Stepwise changes to a minibinder against archaeal ribonuclease P protein component 2

The target was ribonuclease P protein component 2 from Archaea.

Target sequence: MAQKLKALRPSLREKKRYMVFQVISGRPVTAQEASDAIMGACRQFLGELGMSRAGIIMLHDKWQQASQRGVMRISHKEVQNVRTALMLVRSIGSREAVITTKGMSGILRKAVQRFLLAPEGQPPAVPG

Starting binder sequence: EEEEEKEEKIKELKKEIEELYKKMPLPGRDEYEEILKANLPPKEFLKKLIKVLFKFEDPIEEEYKKRFKQ

The predicted pose of the binder on its target:
Amino acid sequence: MAQKLKALRPSLREKKRYMVFQVISGRPVTAQEASDAIMGACRQFLGELGMSRAGIIMLHDKWQQASQRGVMRISHKEVQNVRTALMLVRSIGSREAVITTKGMSGILRKAVQRFLLAPEGQPPAVPG
Amino acid sequence: EEEEEKEEKIKELKKEIEELYKKMPLPGRDEYEEILKANLPPKEFLKKLIKVLFKFEDPIEEEYKKRFKQ
Repeated sequence: MAQKLKALRPSLREKKRYMVFQVISGRPVTAQEASDAIMGACRQFLGELGMSRAGIIMLHDKWQQASQRGVMRISHKEVQNVRTALMLVRSIGSREAVITTKGMSGILRKAVQRFLLAPEGQPPAVPG
Repeated sequence: EEEEEKEEKIKELKKEIEELYKKMPLPGRDEYEEILKANLPPKEFLKKLIKVLFKFEDPIEEEYKKRFKQ
């Protein structure tokens, strides 16, 4: 068992993407319900090896209960497959639901500012 | 190898998507059905399916929002 354990350089590390998603359902779901449905759908679509490559991390502390939006971190190589798996979701728990992607960024702060917390149509603040 | 396993998963995906579109009138159904009828090789099918899903993501979202509003 001869392996070059130190052959990998930091510049070869997987790049990550922060994907903002939204749940559309008749009754709002919890962060845990959304996470369970997403991880299950991704596991079913990508399989065990694909899940290992995707390295999905659900950022539960970023979940927005009112807007039903959350953030997940994904290896850049698997972003398209994860987004596809989300589009195949039809229910969360026993409730009819779909999940759409609002945007993504390689930088968490930008994903949060651009897609998680900035709802469209919000009137500008009036100075004074 | 893993190539045969991936082809089998894609065949299962085709069946699941076919059942999905039969149950619900979703934006993009016609384009999806054209892809099915073309009987494409698994890798080509997946590429075209992904494009259709992403093209119609916003219309599908709007359809479900309408369904859930009273």

All structures and binding effects described here were computed, not measured.

Step 1 made two binder changes in helix 3, F54L and K65R. F54 had rested against target Q80 and R83, and K65 against target I24. Predicted affinity improved greatly over the start, and this variant became the parent sequence. L54 kept the same partners, while R65 added a hydrogen bond to target Q22 and a salt bridge to E120, despite lying near the target's positive K102. Arginine's reach plausibly helped, though the two changes were not separated.

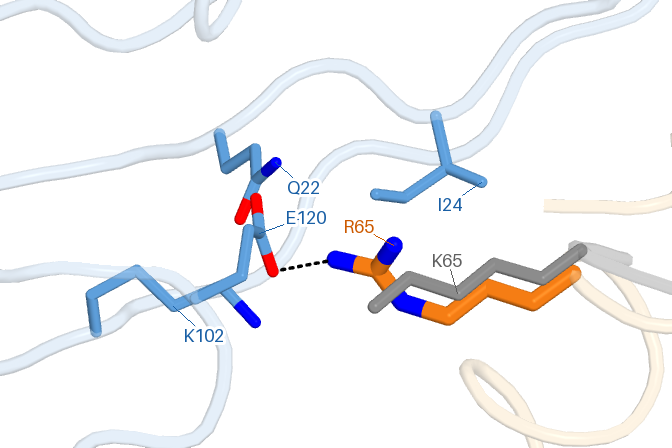
K65R near target Q22, I24, K102 and E120, with the old side chain gray, the new one orange and target residues blue. Each close-up shows one of several predicted models, with close polar atoms joined by dashes; only those that persist from model to model count as bonds in the text.

Step 2 tried F68Y in helix 3, where phenylalanine lay across target I24, S25, G26 and E96. With F68Y, the binder was predicted to grip the target worse, so the parent sequence stayed. Tyrosine kept the first three contacts and hydrogen-bonded to target E96. That bond may not have repaid the cost of stripping water from the hydroxyl.

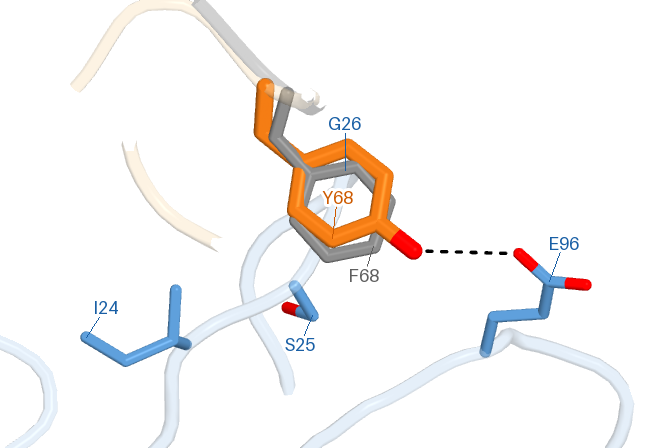
F68Y beside target I24, S25, G26 and E96.

Step 3 made Y64G in helix 3, removing a ring that touched target V98. With Y64G in place, modelled engagement was far worse than for the parent sequence. Glycine only grazed target I24 and V98, and binder E57 lost its contacts with target T100 and T101. Lost bulk and a more flexible helix were both likely costs.

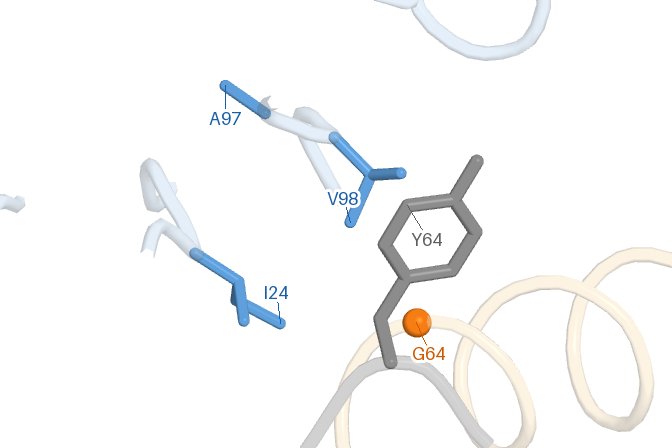
Y64G near target I24, A97 and V98.

Step 4 combined L53K and E57V in helix 3. L53 had brushed target T84, M87 and L88. E57 had formed a salt bridge with target R83, touched M87 and T100, and hydrogen-bonded to the T101 backbone. The variant was predicted to engage far less strongly than the parent sequence. It could not be placed reliably, so blaming the lost polar bonds or the new charge remains conjecture.

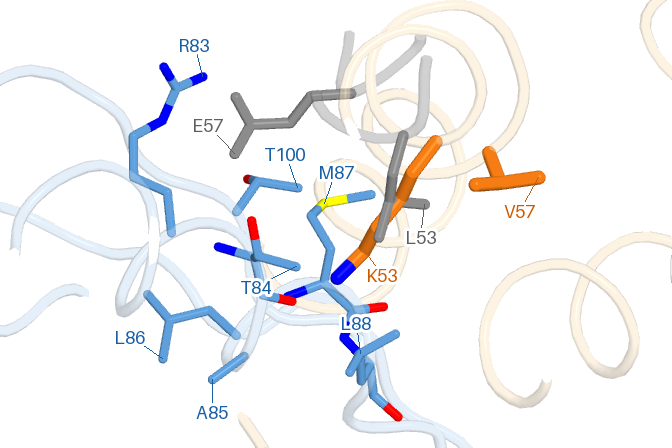
L53K and E57V laid onto the parent sequence's pose, near target R83, T84, M87, L88 and T100.

Step 5 paired L13M in helix 1 with F68L. L13 had contacted target F45 and L88, while F68 covered target I24 through G26 and E96. Computed binding came out far weaker than for the parent sequence. M13 kept only target F45, and L68 only target I24 and S25, suggesting poorer coverage of both patches.

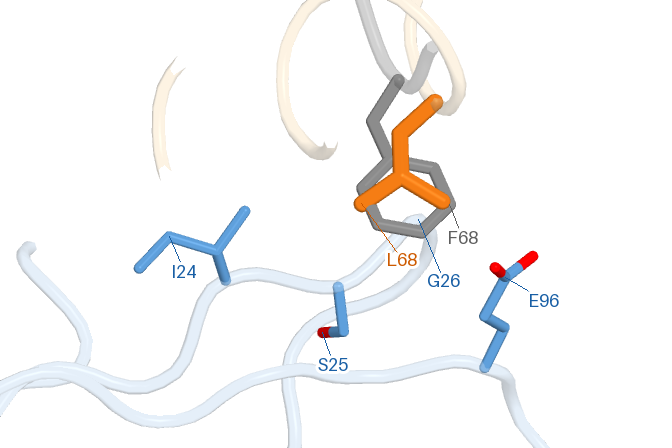
F68L beside target I24, S25, G26 and E96.

Step 6 tried Y64M, replacing the ring against target V98. Predicted affinity was about retained, and the parent sequence stayed. Methionine touched target A97 and V98, while several contacts shifted elsewhere. Unlike glycine, this sizeable, helix-friendly residue could apparently stand in for tyrosine.

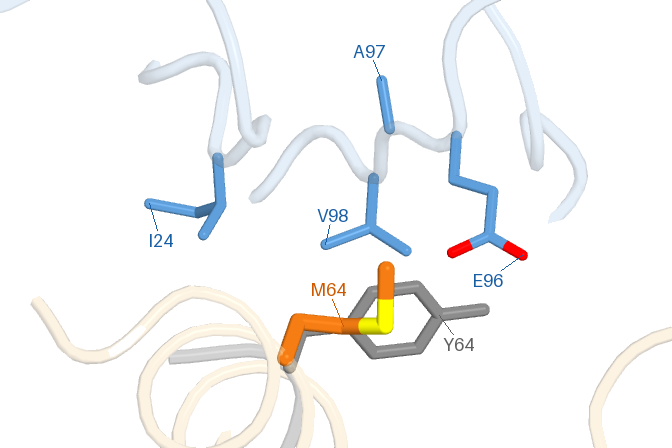
Y64M near target I24, E96, A97 and V98.

Step 7 combined L54N and Y64V, whose original side chains met target Q80 and R83, and target V98, respectively. This binder was expected to grip far worse than the parent sequence. N54 hydrogen-bonded to target Q80 and T84, and V64 touched target I24 and V98. Despite these contacts, both residues offer less nonpolar surface and suit helices less well, which may explain the loss.

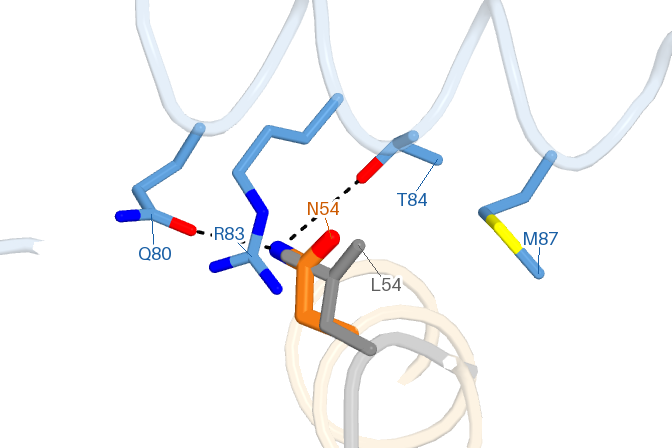
L54N among target Q80, R83, T84 and M87.

Step 8 made I60V and E61K in helix 3. I60 had touched target M87. E61 had lain against target I24, hydrogen-bonded to T100 and formed a salt bridge with K102. With both in place, modelled engagement was far worse than for the parent sequence. V60 still reached target M87, but K61 lost both polar bonds and put positive charge beside target K102. Repulsion was a plausible contributor.

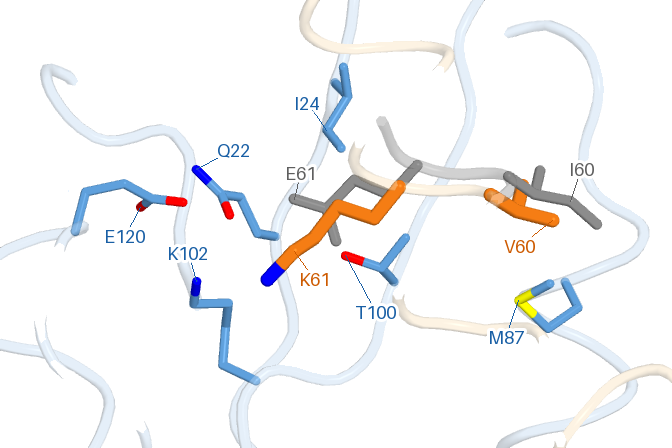
I60V and E61K near target I24, M87, T100 and K102.

Step 9 paired D30E in helix 2 with F68L. D30 had no lasting target contact, whereas F68 covered target I24 through G26 and E96. The variant was predicted to engage far less strongly than the parent sequence. E30 also found no partner, and L68 lost target S25 and G26. Together with step 5, this pointed toward a need for the broad ring, although F68L was never tested alone.

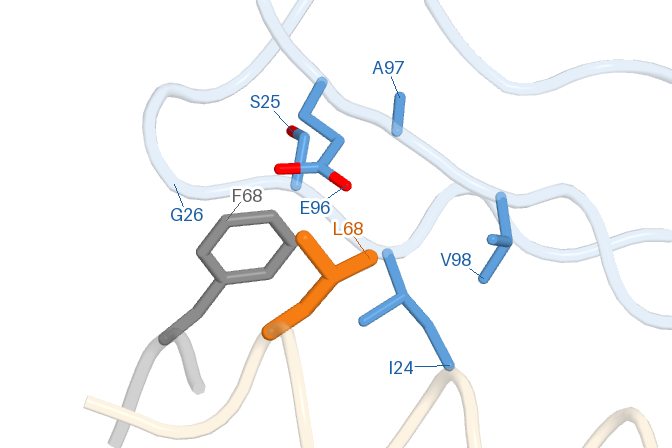
F68L with target I24, S25, G26, E96, A97 and V98.

Step 10 combined L13I with the reversion L54F. L13 had met target F45 and L88, and L54 target Q80 and R83. Computed binding came out weaker than for the parent sequence. Both positions kept their partners and F54 added target T84, while binder I60 lost target M87. These contacts did not clearly explain the decline.

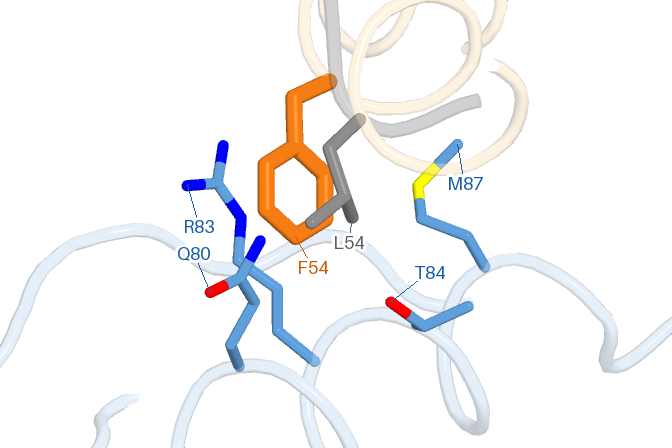
L54F among target Q80, R83, T84 and M87.

Step 11 tried L54Q alone, at the leucine facing target Q80 and R83. Predicted affinity diminished sharply versus the parent sequence. Glutamine still touched target R83 and hydrogen-bonded to Q80, while binder E16 lost its salt bridge to target R90. As with asparagine, a hydrogen bond seemed a poor substitute for leucine's nonpolar fit.

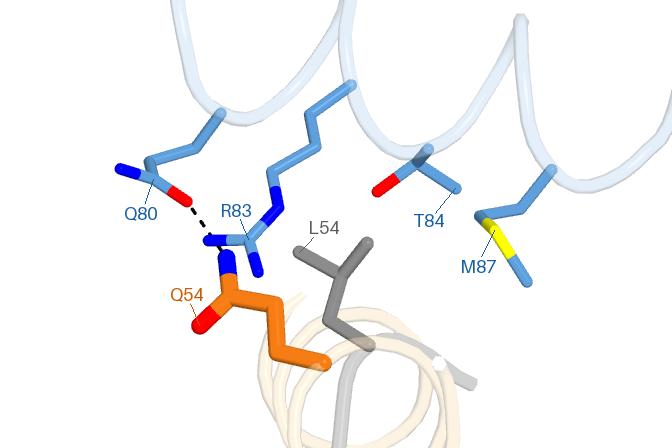
L54Q among target Q80, R83, T84 and M87.

Step 12 made F68N, replacing the ring over target I24 through G26 and E96. With F68N, the binder was predicted to grip far worse than the parent sequence. No trustworthy bound arrangement emerged. A small polar amide presumably could not replace the ring's flat, nonpolar face.

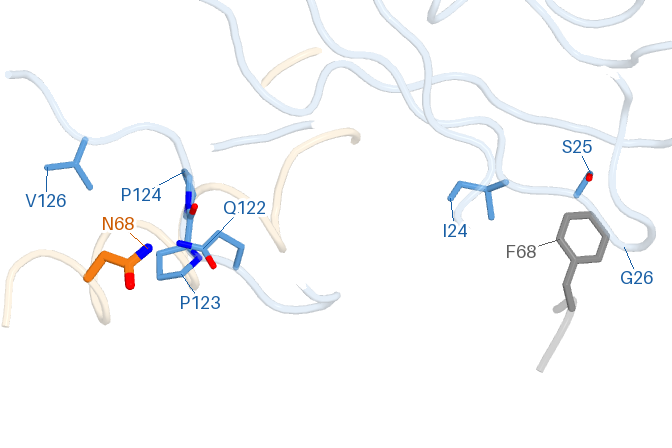
F68N laid onto the parent sequence's pose, near target I24, S25 and G26.

Step 13 paired L54F with R65E. L54 had touched target Q80 and R83, and R65 had engaged target Q22, I24 and E120. With both in place, modelled engagement was far worse than for the parent sequence. The binder's placement was uncertain. Glutamate might have repelled target E120, but the phenylalanine could also have contributed.

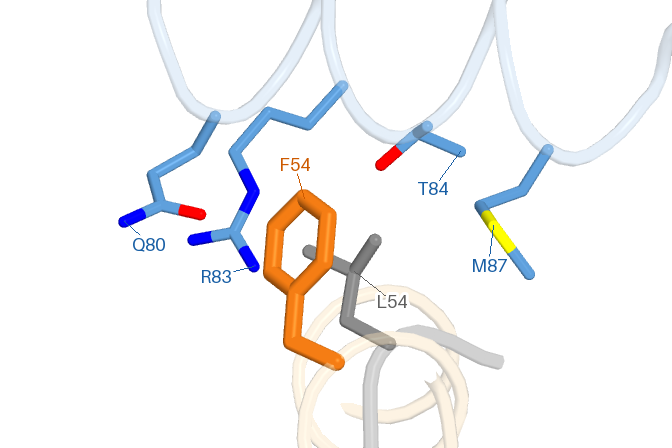
L54F near target Q80, R83, T84 and M87.

Step 14 combined I50N and E57S in helix 3. I50 had leaned on target F45 and T84, while E57 linked target R83, M87, T100 and T101. The variant was predicted to engage far less strongly than the parent sequence. As in step 4, which also replaced E57, no dependable complex emerged. This suggested that the glutamate mattered, though losing the nonpolar I50 could also explain the result.

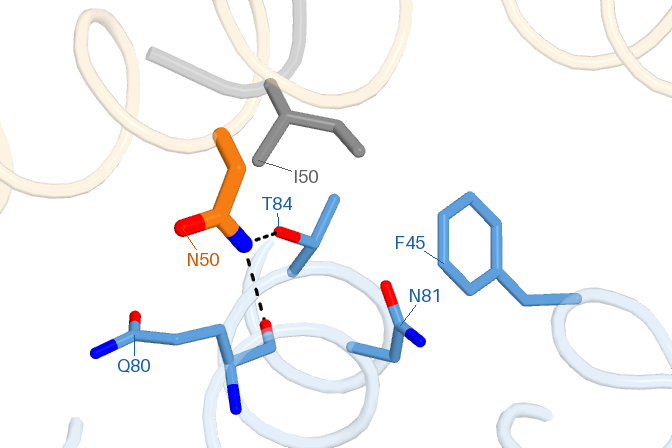
I50N near target F45, Q80, N81 and T84.

Step 15 made E16V in helix 1, where glutamate had a hydrogen bond to target Q44 and a salt bridge to R90. Computed binding came out stronger, and the variant became the parent sequence. Valine settled against target L88, binder I60 moved from target M87 to V98, and binder Y64 gained a hydrogen bond to target E96. The nonpolar contact and these adjustments apparently outweighed the lost polar bonds.

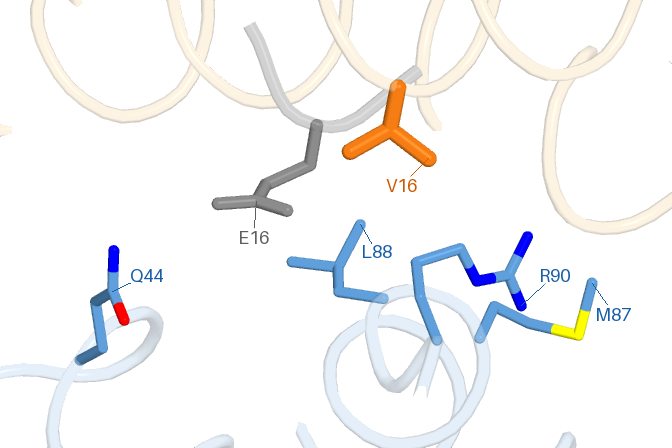
E16V near target Q44, M87, L88 and R90.

Step 16 tried E61Y, replacing the glutamate that met target I24, T100 and K102. Predicted affinity was about retained, and the change was not kept. Tyrosine touched target I24 and hydrogen-bonded to E120. Binder K23 gained a salt bridge to target E96, while binder R65 lost target Q22 and I24. Gains seemed to offset losses, so the bridge to target K102 appeared replaceable.

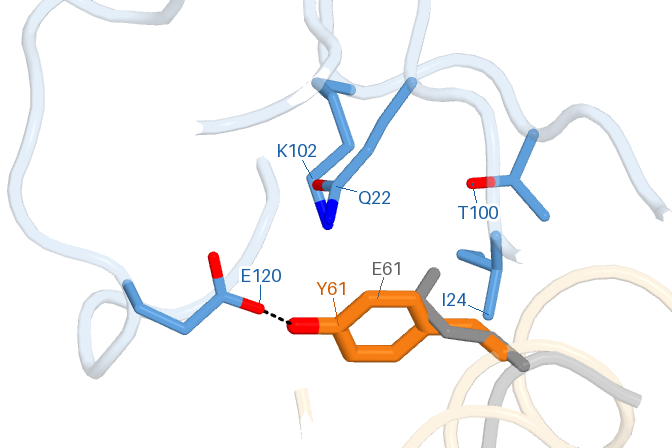
E61Y near target Q22, I24, T100, K102 and E120.

Step 17 paired E12I in helix 1 with E61A. E12 had only grazed target L88, whereas E61 engaged target I24, T100 and K102. This binder was expected to grip far worse than the parent sequence, and it could not be positioned with confidence. Alanine may have been too short to find compensating contacts as tyrosine had, though E12I could share the blame.

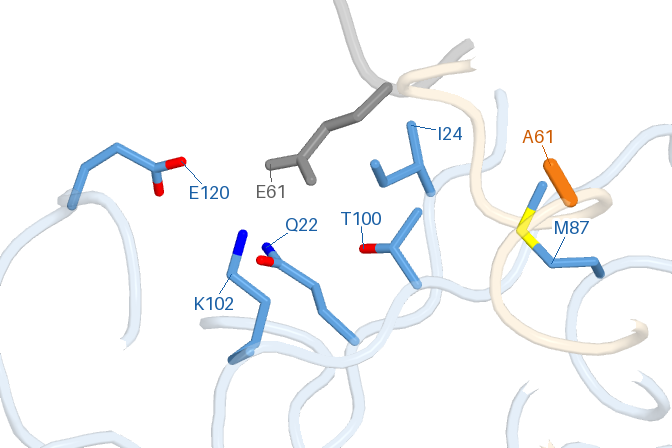
E61A laid onto the parent sequence's pose, near target I24, T100 and K102.

Step 18 combined E8R in helix 1 with I50M. E8 had no lasting target contact, and I50 by now only brushed target N81 and T84. With both in place, modelled engagement was better, and the variant became the parent sequence. R8 hydrogen-bonded to the target backbone at Q44 and F45, M50 nestled among target F45, Q80, N81 and T84, and binder E2 gained a salt bridge to target R53. Longer reach at either position may have helped.

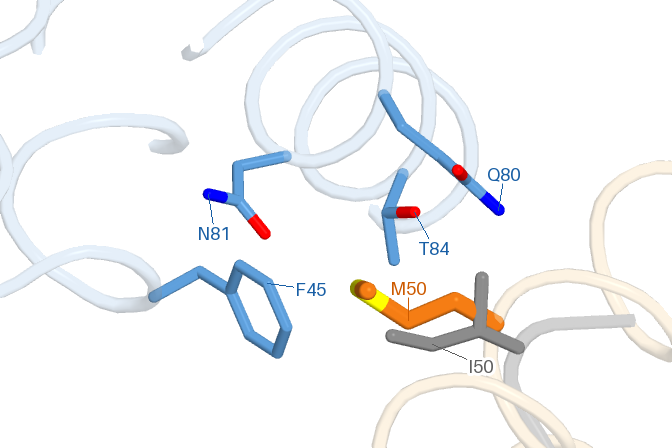
I50M among target F45, Q80, N81 and T84.

Step 19 made E12M and, in helix 2, R29K. E12 had skimmed target Q44, F45 and L88, while R29 had no regular target partner. The variant was predicted to engage about as strongly as the parent sequence, which stayed. M12 sat more closely against those three residues, and K29 remained unpartnered. The contacts did not explain why closer packing brought no gain.

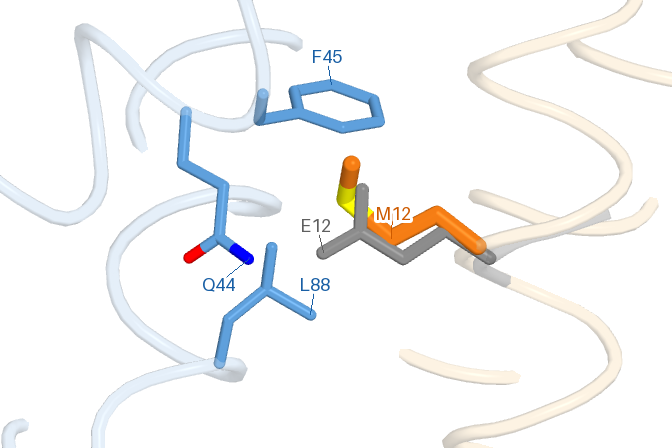
E12M near target Q44, F45 and L88.

The best design was that of step 18, carrying E8R, E16V, I50M, F54L and K65R. It was predicted to bind far better than the start, with a confidently modelled interface.

Final binder sequence: EEEEEKERKIKELKKVIEELYKKMPLPGRDEYEEILKANLPPKEFLKKLMKVLLKFEDPIEEEYRKRFKQ

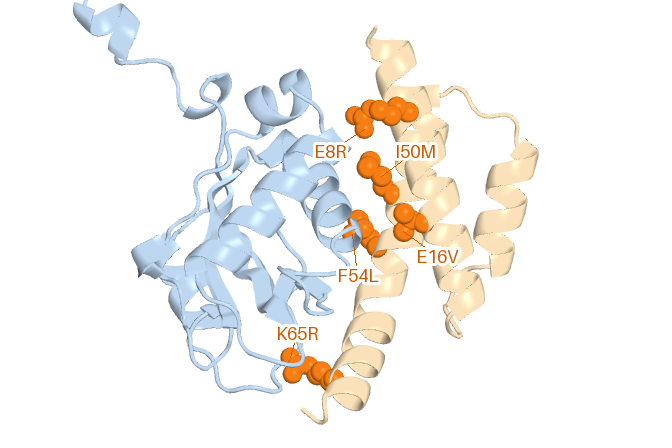
The final complex, with the target pale blue, the binder pale orange and side chains that differ from the start as orange spheres.

The predictions favor a binder whose helix 3 carries most of the interface. They favor leucine at 54 against target Q80 and R83, phenylalanine at 68 over target I24 through G26, and tyrosine or methionine at 64 against target V98. Position 61 accepts glutamate or tyrosine, both able to reach a polar partner. Paired changes give less direct support to methionine at 50, glutamate at 57 facing target R83, and arginine at 65 facing target E120. On helix 1, the favored design sets nonpolar L13 and V16 against target F45 and L88, with R8 reaching the target backbone.

The predictions disfavor polar amides at 54 or 68, tyrosine at 68 and glycine at 64. Less certainly, they disfavor leucine at 68, short side chains at 57 or 61, and charge reversals at 61 or 65. A new hydrogen bond is not enough reason to give up a good nonpolar fit on this target.